The starting design was a 119-residue nanobody, modelled against a YCII-related domain-containing protein from Agaricomycetes. Residues are numbered sequentially along each chain, not by an antibody scheme.

Target sequence: MSSQPSSAPARQKFIVYAPDMSDEGAFQRRLSVRQSHLDNATIQAGNGVVKLGGAMLTPESIVPGAEKKMVGSVFVCEAESLEAVRNLMENDVYYTNGVWDKEKLVILPLVLAIANLPAPA

Starting design: QLQLVESGGGLVQPGGSLRLSCEASGSTRPLDFMAWYRQAPGKQRELVAWISSGGSSDYADSVKGRFTISRDNAKNTVYLQMNSLRPEDTAIYYCAADDWRRSLAWDHWGKGTPVTVSS

Predicted complex (target, then binder):
């Protein structure tokens, strides 16, 4: 019996850049649904879909003593298609609750050349 | 290890007041954010108020004008002054804290302090 050729597409990597809405209520909305967002992100990390995830901060946030401000989310995902990643992002509570600016969401294929980032503490 | 301990909950009549406290131990630096959430029986946990280390704060619409969040950065303690309490404020109140240099998640929660508002 001959082996069947694989029909499954190779999984590809994608960068997701998801800036938050800039209105004064955006951060309140983020905090209101944050646990639900993180629960889903944990599931997707366990499924091997989210390879990296985090929050983006203002440049001032890394100055000692300065108030930190969140301005969005970033992910590296591994999935079978761009559409699969887009569906994941568009079903996220941050997308559906107006935390992320839908007009500024960027999803692009990623070629990973260097990966030296240690796991979070 | 960071630990959060809530106190100040209790039984109170409608229109009364309570002051909740949450002390964070295990950190010598002010936490980036501290917040109060609450969960009534059979309901989802909801955000009540948050406050940054710099003093920026905001509230859920249901408590604006009645509740005040404040913090003492030297003690890493957050307070919630609850005035004009209503039966619908009955819930377990949880303190949450976040240190964005180590983790970008609400991964430090207290055990909660119950508040009951009944006539």
């Amino acid at each position: 019996m001959s082996s069947q050729p694989s029909s499954a597409p190779a999984r590809q990597k994608f960068i997701v850049y998801a800036p938050d809405m800039s209105d004064e209520g955006a951060f309140q909305r983020r905090l209101s649904v944050r646990q639900s967002h993180l629960d889903n992100a944990t599931i997707q990390a366990g499924n091997g879909v989210v390879k990296l995830g985090g929050a983006m901060l203002t440049p001032e946030s890394i100055v000692p003593g300065a108030e930190k401000k969140m301005v969005g989310s970033v992910f590296v995902c591994e999935a079978e298609s761009l559409e699969a990643v887009r569906n994941l992002m568009e079903n996220d509570v941050y997308y559906t609750n107006g935390v992320w600016d839908k007009e500024k969401l960027v999803i692009l294929p990623l070629v990973l050349a260097i990966a030296n980032l240690p796991a979070p503490a | 290890q960071l630990q959060l301990v809530e106190s100040g909950g209790g039984l109170v009549q409608p229109g009364g007041s309570l002051r909740l406290s949450c002390e964070a131990s295990g950190s010598t630096r002010p936490l980036d954010f501290m917040a109060w959430y609450r969960q009534a029986p059979g309901k989802q946990r909801e955000l009540v108020a948050w406050i940054s280390s710099g003093g920026s704060s905001d509230y859920a619409d249901s408590v604006k004008g009645r509740f005040t969040i404040s913090r003492d950065n030297a003690k890493n303690t957050v307070y919630l002054q609850m005035n004009s309490l209503r039966p619908e404020d009955t819930a377990i109140y949880y303190c949450a804290a976040d240190d964005w240099r180590r983790s970008l998640a609400w991964d430090h929660w207290g055990k909660g302090t119950p508040v009951t508002v009944s006539s």

All structures and outcomes reported here were computed predictions, not measurements.

The binder lay against a helical stretch of the target. Its Phe33, Leu47 and Trp50 together covered target Phe27, Gln28 and Leu31, while its Tyr37 and Tyr59 supplied hydrogen bonds. In CDR3, Asp98 formed a salt bridge with target Arg34, Trp100 sat between target Phe27 and the loop bearing Lys68 and Met70, and Leu104 reached a target strand. Each candidate was made from, and compared with, the best design so far, termed the baseline. Substitutions were carried forward only when the candidate improved on it.

## Candidate 1: Ser56→Ala + Asp58→Ser

In CDR2, Ser56 hydrogen-bonded to target Glu67, and Asp58 grazed target Gln28. The predicted verdict on replacing both was a loss. Ser58 gained a hydrogen bond to Gln28, but the backbone of binder Tyr59 lost its own, and Ala56 had no hydroxyl to offer Glu67. The new bond apparently did not repay those surrendered.

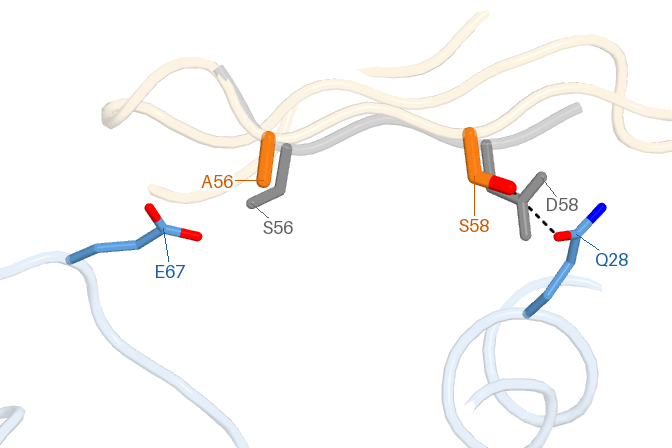
Ser56→Ala + Asp58→Ser beside target Gln28 and Glu67, with old side chains in gray, new ones in orange and target residues in blue. Each close-up shows one of several predicted models, with close polar atoms joined by dashes; the discussion ignores those that don't recur across predictions.

## Candidate 2: Leu104→Ser

Leu104 of CDR3 rested on target Gly54 and Ala55. Given serine there, the variant was expected to bind about as well as the baseline, and it was not kept. Ser104 made no lasting contact, but binder Asp107 paired with target Arg34 and binder Trp109 met target Gln35. Either the leucine contributed little or these gains offset its removal.

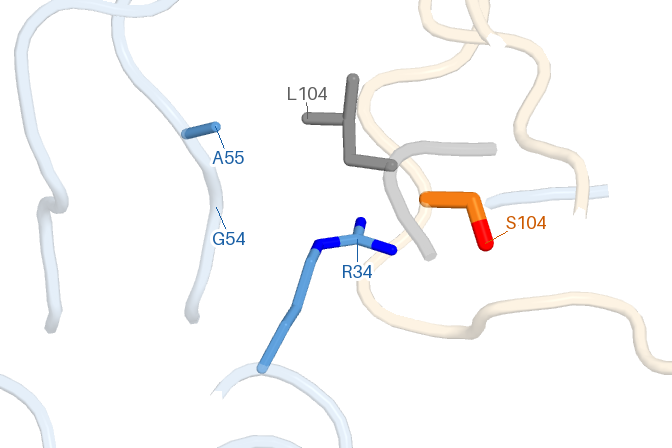
Leu104→Ser with target Arg34, Gly54 and Ala55.

## Candidate 3: Trp100→Phe + Leu104→Tyr

Binder Trp100 lay among target Phe27, Leu57, Lys68, Lys69 and Met70, with binder Leu104 still on the strand. Predicted binding moved upward, and both substitutions entered the baseline. The smaller Phe100 kept Phe27, Lys68 and Met70, whereas Tyr104 only brushed target Leu38. Elsewhere, binder Trp106 reached target Gln35, and binder Trp50 lost its hydrogen bond to target Gln28. A phenyl ring may have fitted the largely nonpolar site more comfortably, though neither substitution could be credited alone.

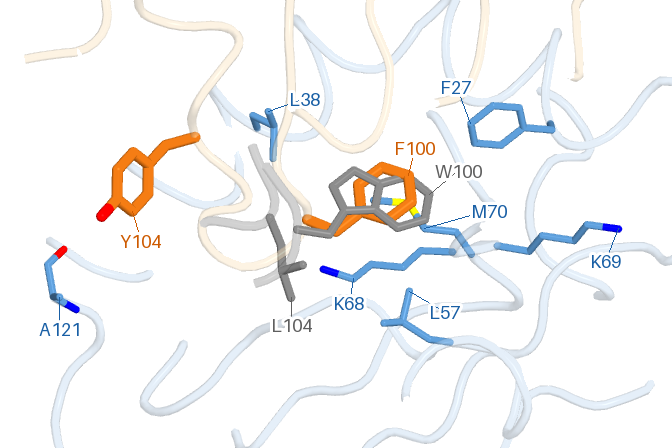
Trp100→Phe + Leu104→Tyr among target residues including Phe27, Leu38, Lys68 and Met70.

## Candidate 4: Phe33→Ile

In the new baseline, Phe33 of CDR1 leaned on target Leu31. In the isoleucine variant, the modelled interaction was strengthened, and the substitution was retained. Ile33 settled against target Phe27 and binder Trp50 recovered its bond to target Gln28, although binder Ser52 and Trp106 lost some packing. The compact, branched side chain probably left Trp50 more room on the helix.

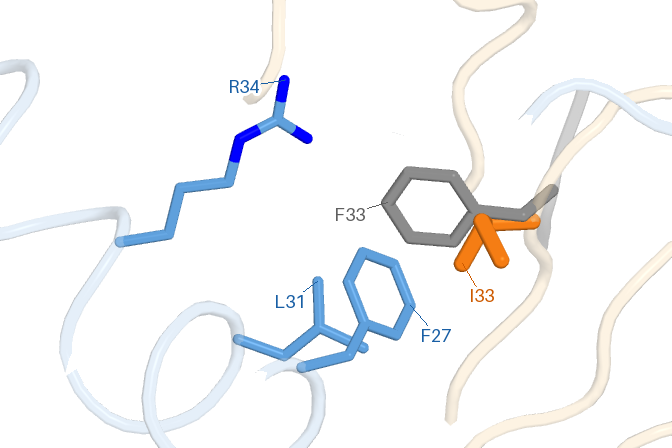
Phe33→Ile beside target Phe27, Leu31 and Arg34.

## Candidate 5: Arg102→Pro + Trp106→Arg

Within CDR3, Arg102 hydrogen-bonded to the backbone of target Ala121, and Trp106 covered target Leu31, Arg34 and Leu38. The pair was judged a loss in predicted binding. Pro102 exchanged the hydrogen bond for contact with target Pro120, Arg106 only skimmed target Gln35 and Thr42, and binder Phe100 left target Phe27. Proline may have constrained the loop unfavorably, but its effect could not be separated from that of removing the tryptophan.

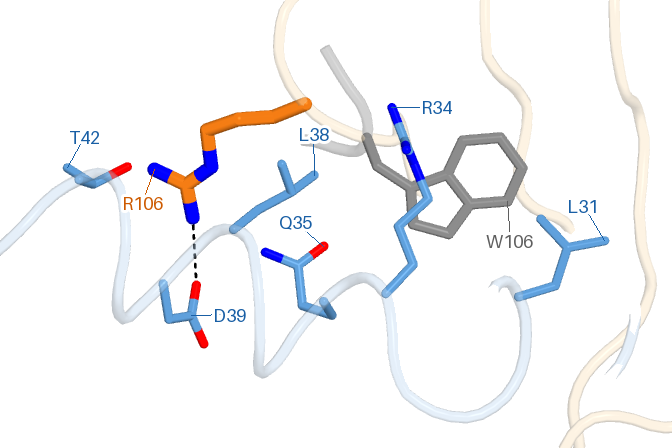
Trp106→Arg facing target Leu31, Arg34, Gln35, Leu38 and Thr42.

## Candidate 6: Ile33→Trp + Trp50→Thr

Binder Ile33 touched target Phe27, while Trp50 of CDR2 spanned target Phe27, Gln28 and Leu31. With both replaced, the variant was expected to fall far short of the baseline. Trp33 kept Phe27 and bonded to the backbone of target Lys68. Thr50 preserved the hydrogen bond to Gln28 but packed only against Leu31, and binder Leu47 and Tyr59 lost their hold on Gln28. A large ring at position 33 seemed a poor substitute for one at position 50.

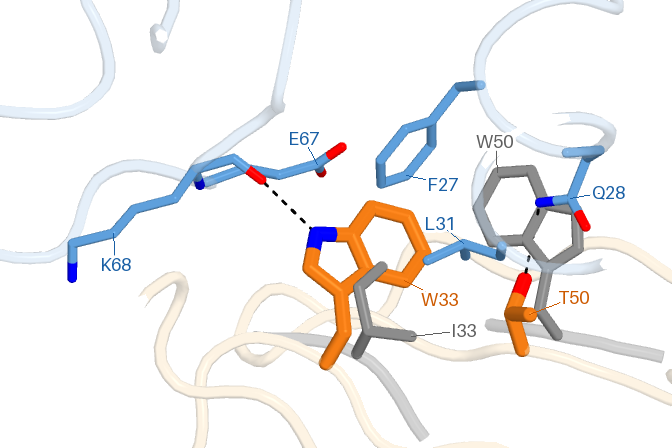
Ile33→Trp + Trp50→Thr with target Phe27, Gln28, Leu31, Glu67 and Lys68.

## Candidate 7: Ile33→Lys + Asp99→Tyr

Binder Ile33 sat against target Phe27, whereas Asp99 of CDR3 had no stable partner on the target. Computed binding turned sharply downward. The variant could not be placed reliably, so its contacts offered no explanation. Burying a lysine charge beside Phe27 was a plausible cost, although Tyr99 might also have disturbed CDR3.

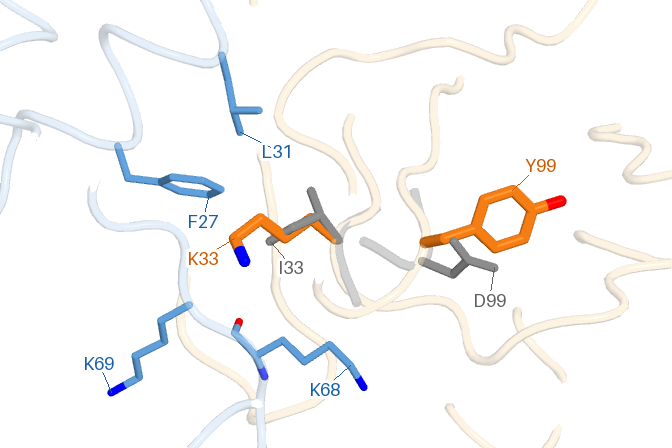
Ile33→Lys + Asp99→Tyr, overlaid on the baseline pose, near target Phe27, Leu31, Lys68 and Lys69.

## Candidate 8: Asp32→Tyr + Tyr104→Val

Asp32 of CDR1 formed a salt bridge with target Lys68, and binder Tyr104 made no persistent contact in this baseline. In the doubly substituted variant, the predicted interaction was greatly weakened. Tyr32 lay against target Lys68 and Met70 but offered no complementary charge, and Val104 scarcely reached target Leu38 and Thr42. Binder Leu47 and Phe100 also lost packing on the helix. The missing charge pair was a likely contributor.

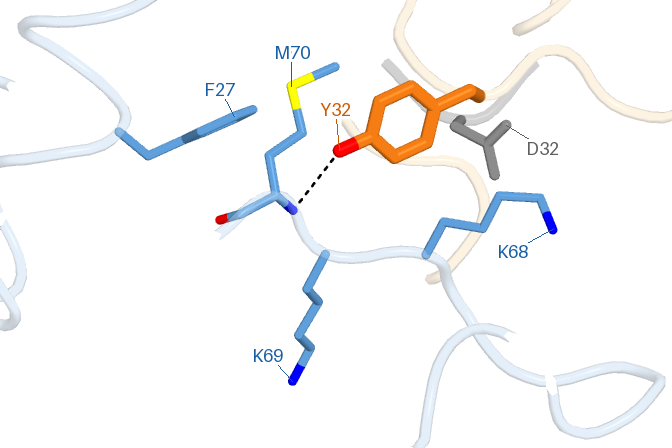
Asp32→Tyr beside target Phe27, Lys68, Lys69 and Met70.

## Candidate 9: Ile33→Leu + Trp106→Arg

Binder Ile33 contacted target Phe27, and binder Trp106 lay across target Leu31, Arg34 and Leu38. The computed result was a loss. Leu33 reached both Phe27 and Leu31, but binder Phe100 parted from Phe27, and Arg106 kept only a glancing contact with Leu38. The leucine's extra reach apparently did not compensate for the aromatic packing lost.

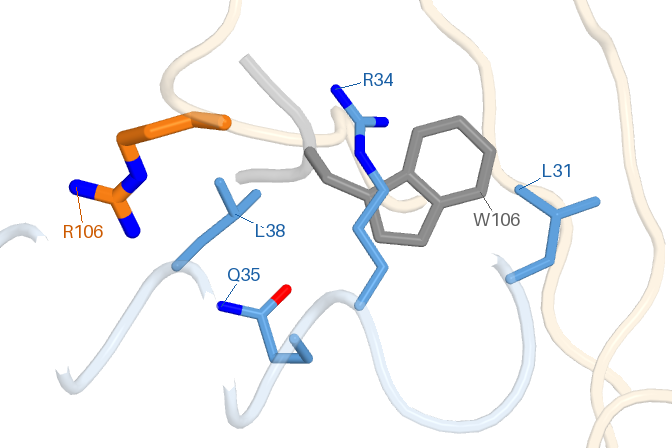
Trp106→Arg alongside target Leu31, Arg34, Gln35 and Leu38.

## Candidate 10: Trp50→Asp + Tyr104→Ile

Binder Trp50 covered target Phe27, Gln28 and Leu31, while binder Tyr104 remained unengaged. Given these substitutions, the variant was expected to bind less well than the baseline. Like threonine before it, Asp50 bonded to Gln28 and touched Leu31 but missed Phe27, and binder Tyr59 again lost its hydrogen bond. Ile104 found no steady partner. This suggested that the indole's broad surface mattered beyond its ability to hydrogen-bond.

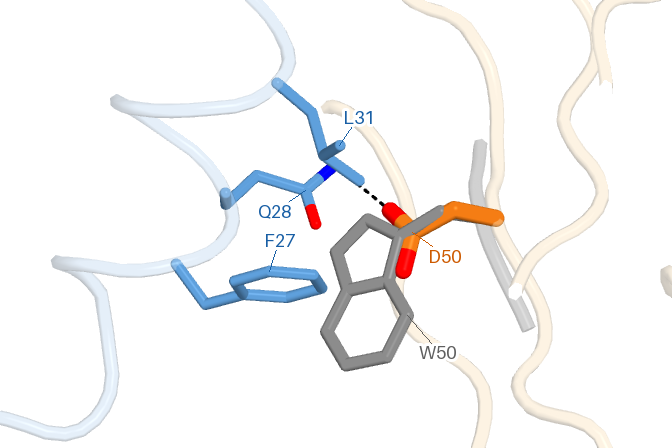
Trp50→Asp against target Phe27, Gln28 and Leu31.

## Candidate 11: Asp98→Ile + Trp106→Arg

Binder Asp98 held a salt bridge to target Arg34, which binder Trp106 also contacted, along with target Leu31 and Leu38. The direction of predicted binding was upward, and this candidate became the baseline. Ile98 packed against Arg34, binder Phe100 gained target Lys69, and binder Tyr104 engaged target His37 through packing and a hydrogen bond. Arg106 only grazed Leu38, and binder Trp109 lost a bond to target Gln35. Since Arg106 had featured in two losing candidates, isoleucine against the aliphatic stem of Arg34 was the likelier source of the gain, although it was never tested alone.

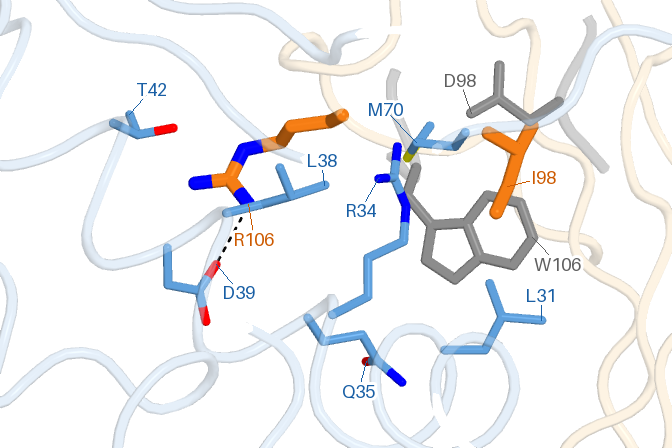
Asp98→Ile + Trp106→Arg among target residues including Leu31, Arg34, Leu38 and Met70.

## Candidate 12: Ile33→Leu + Ile98→Gln

The binder's Ile33 and Ile98 rested on target Phe27 and Arg34, respectively. With both exchanged, the modelled interaction was weakened. Leu33 again added target Leu31, and Gln98 stayed on Arg34, but binder Asp32, Asp58 and Phe100 each lost some packing. Altered branching at position 33 or added polarity at position 98 may have shifted the surrounding fit.

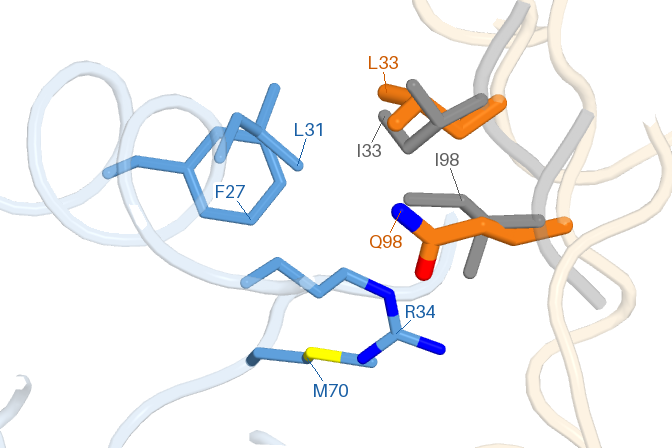
Ile33→Leu + Ile98→Gln with target Phe27, Leu31, Arg34 and Met70.

## Candidate 13: Arg101→Glu

Arg101 of CDR3 made only marginal contact with target Lys68. The predicted verdict on reversing its charge was neutral, and arginine stayed. Glu101 lay against Lys68 and formed a salt bridge with it. The cost of stripping water from the two charges may have cancelled their attraction.

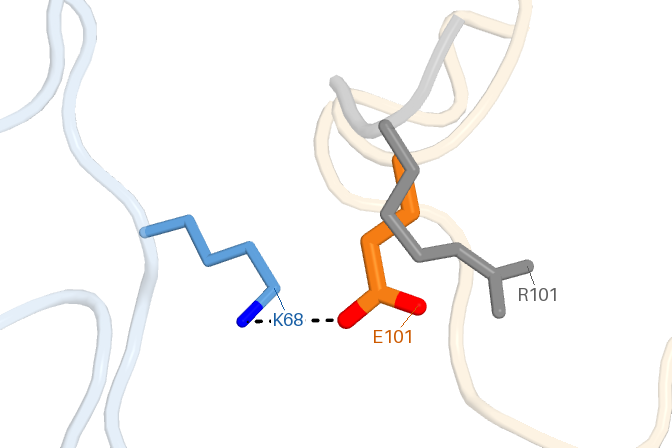
Arg101→Glu next to target Lys68.

## Candidate 14: Ile98→Glu + Phe100→Ile

Binder Ile98 lay along target Arg34, and binder Phe100 nestled among target Phe27, Leu57, Lys68, Lys69 and Met70. The substituted variant was expected to trail the baseline by a wide margin. Glu98 formed a salt bridge with Arg34, but binder Asp107 lost its packing there, and Ile100 reached neither Phe27 nor Lys69. Competition between the two acids and removal of the aromatic ring were both plausible causes.

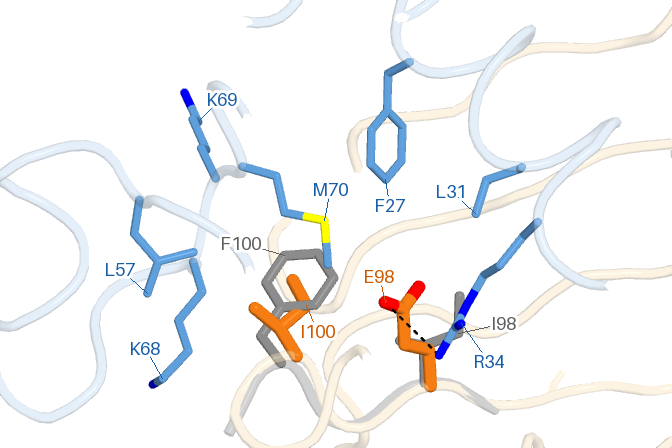
Ile98→Glu + Phe100→Ile among target residues including Phe27, Arg34, Leu57 and Met70.

## Candidate 15: Asp107→Ala

Asp107 of CDR3 pressed against target Arg34 and formed a salt bridge with it. On truncation to alanine, predicted binding dropped steeply. No dependable bound arrangement emerged, so new contacts could not be assessed. As a lone substitution, however, it pointed directly to Asp107, probably because that charge pair anchored CDR3 to the helix.

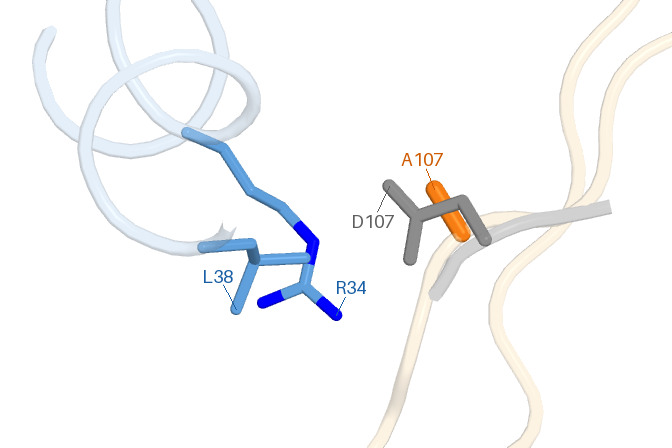
Asp107→Ala, overlaid on the baseline pose, near target Arg34 and Leu38.

## Candidate 16: Trp50→Leu + Arg106→Ser

Binder Trp50 covered target Phe27 and Leu31, while binder Arg106 just reached target Leu38. In this variant, the computed interaction was much weaker. Leu50 kept both of the tryptophan's partners, yet binder Leu47 lost Leu31, binder Phe100 lost target Lys69, and Ser106 made no lasting contact. Hydrophobicity alone seemed insufficient at position 50, though Ser106 may have shared responsibility.

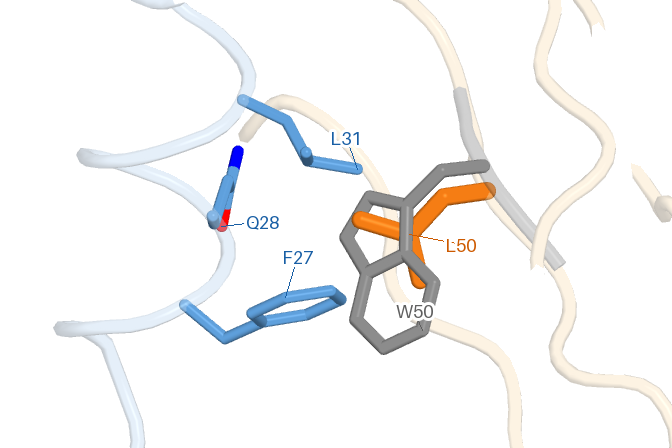
Trp50→Leu against target Phe27, Gln28 and Leu31.

## Candidate 17: Ser103→Tyr + Arg106→Phe

Ser103 of CDR3 bonded through its backbone to target Arg34 and also bonded to the backbone of target Ala55, while binder Arg106 skirted target Leu38. The prediction for the pair was a loss. Tyr103 bonded to target Arg30 and covered target Gly54, Ala55 and Met70, and Phe106 met target Leu38 and Thr42. However, the serine's bonds disappeared, as did some packing by binder Asp32, Phe100 and Tyr104. The added bulk may have displaced an already well-seated loop.

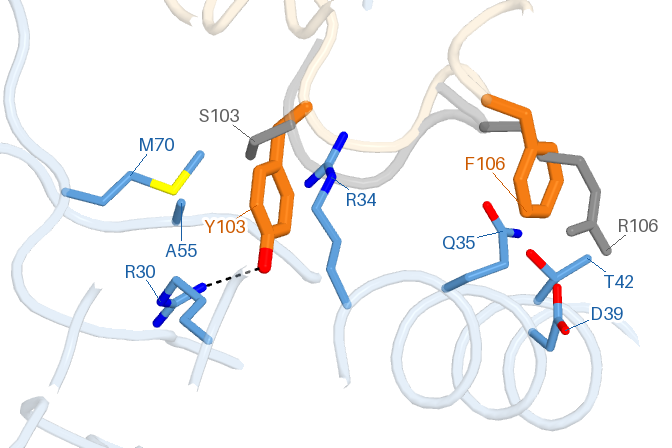
Ser103→Tyr + Arg106→Phe among target residues including Arg30, Arg34, Thr42, Ala55 and Met70.

## Candidate 18: Ser52→Tyr + Phe100→Trp

Ser52 of CDR2 hydrogen-bonded to target Glu67, and binder Phe100 filled the site between target Phe27, Leu57 and the Lys68 loop. Given the two larger side chains, the variant was expected to fall short of the baseline. Tyr52 spread over target Phe27, Glu67 and Lys69, and the CDR2 backbone gained bonds to Glu67. Trp100 reached target Arg34 and bonded to the Lys68 backbone but gave up Leu57 and Lys69. Binder Asp32, Leu47 and Asp58 also lost packing, suggesting that the new contacts came at the expense of overall fit.

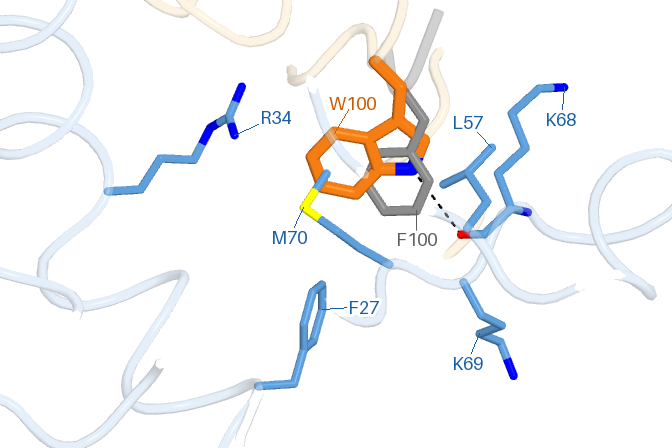
Phe100→Trp with target Phe27, Arg34, Leu57, Lys68, Lys69 and Met70.

## The resulting interface

Candidate 11 was the best design overall, with predicted binding far better than that of the start. It carried Phe33→Ile + Asp98→Ile + Trp100→Phe + Leu104→Tyr + Trp106→Arg, and its interface was modelled with confidence.

Final design: QLQLVESGGGLVQPGGSLRLSCEASGSTRPLDIMAWYRQAPGKQRELVAWISSGGSSDYADSVKGRFTISRDNAKNTVYLQMNSLRPEDTAIYYCAAIDFRRSYARDHWGKGTPVTVSS

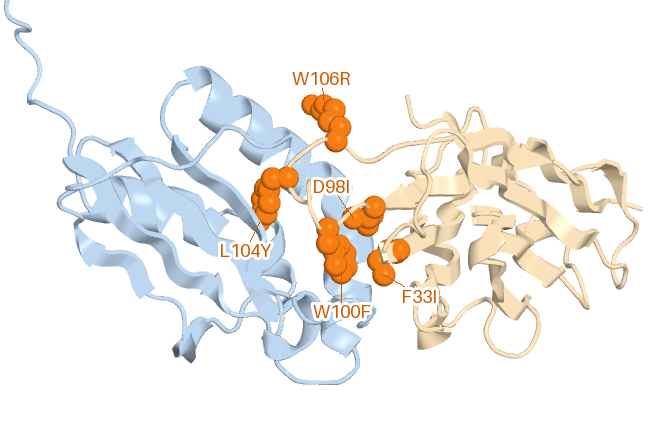
The whole final complex, with the target in pale blue, the binder in pale orange and side chains that differ from the start as orange spheres.

The predictions favored a binder that surrounded target Phe27 and Leu31 with nonpolar side chains of particular shapes: a compact isoleucine at position 33, a broad tryptophan at 50, and a phenylalanine at 100 that also reached target Leu57 and Met70. At target Arg34, they favored an acid at binder position 107 together with nonpolar packing from 98. Small polar residues completed the fit, with binder Asp32 beside target Lys68, binder Ser52 bonded to target Glu67, and binder Ser103 linking target Arg34 and Ala55. Binder Tyr104 ultimately bonded to target His37 and Ser73 and packed across helix and strands, although its contribution was never isolated. Binder position 101 tolerated either charge, and 106 did not need to be aromatic.

The clearest change to avoid was removal of binder Asp107. On the less direct evidence of paired substitutions, the predictions also disfavored replacing the binder's Trp50 or Asp32, placing bulk or charge at 33, making 98 polar, losing the ring at 100, and enlarging 52 or 103. Additional salt bridges or contacts did not by themselves improve predicted binding, particularly when established packing was lost in exchange.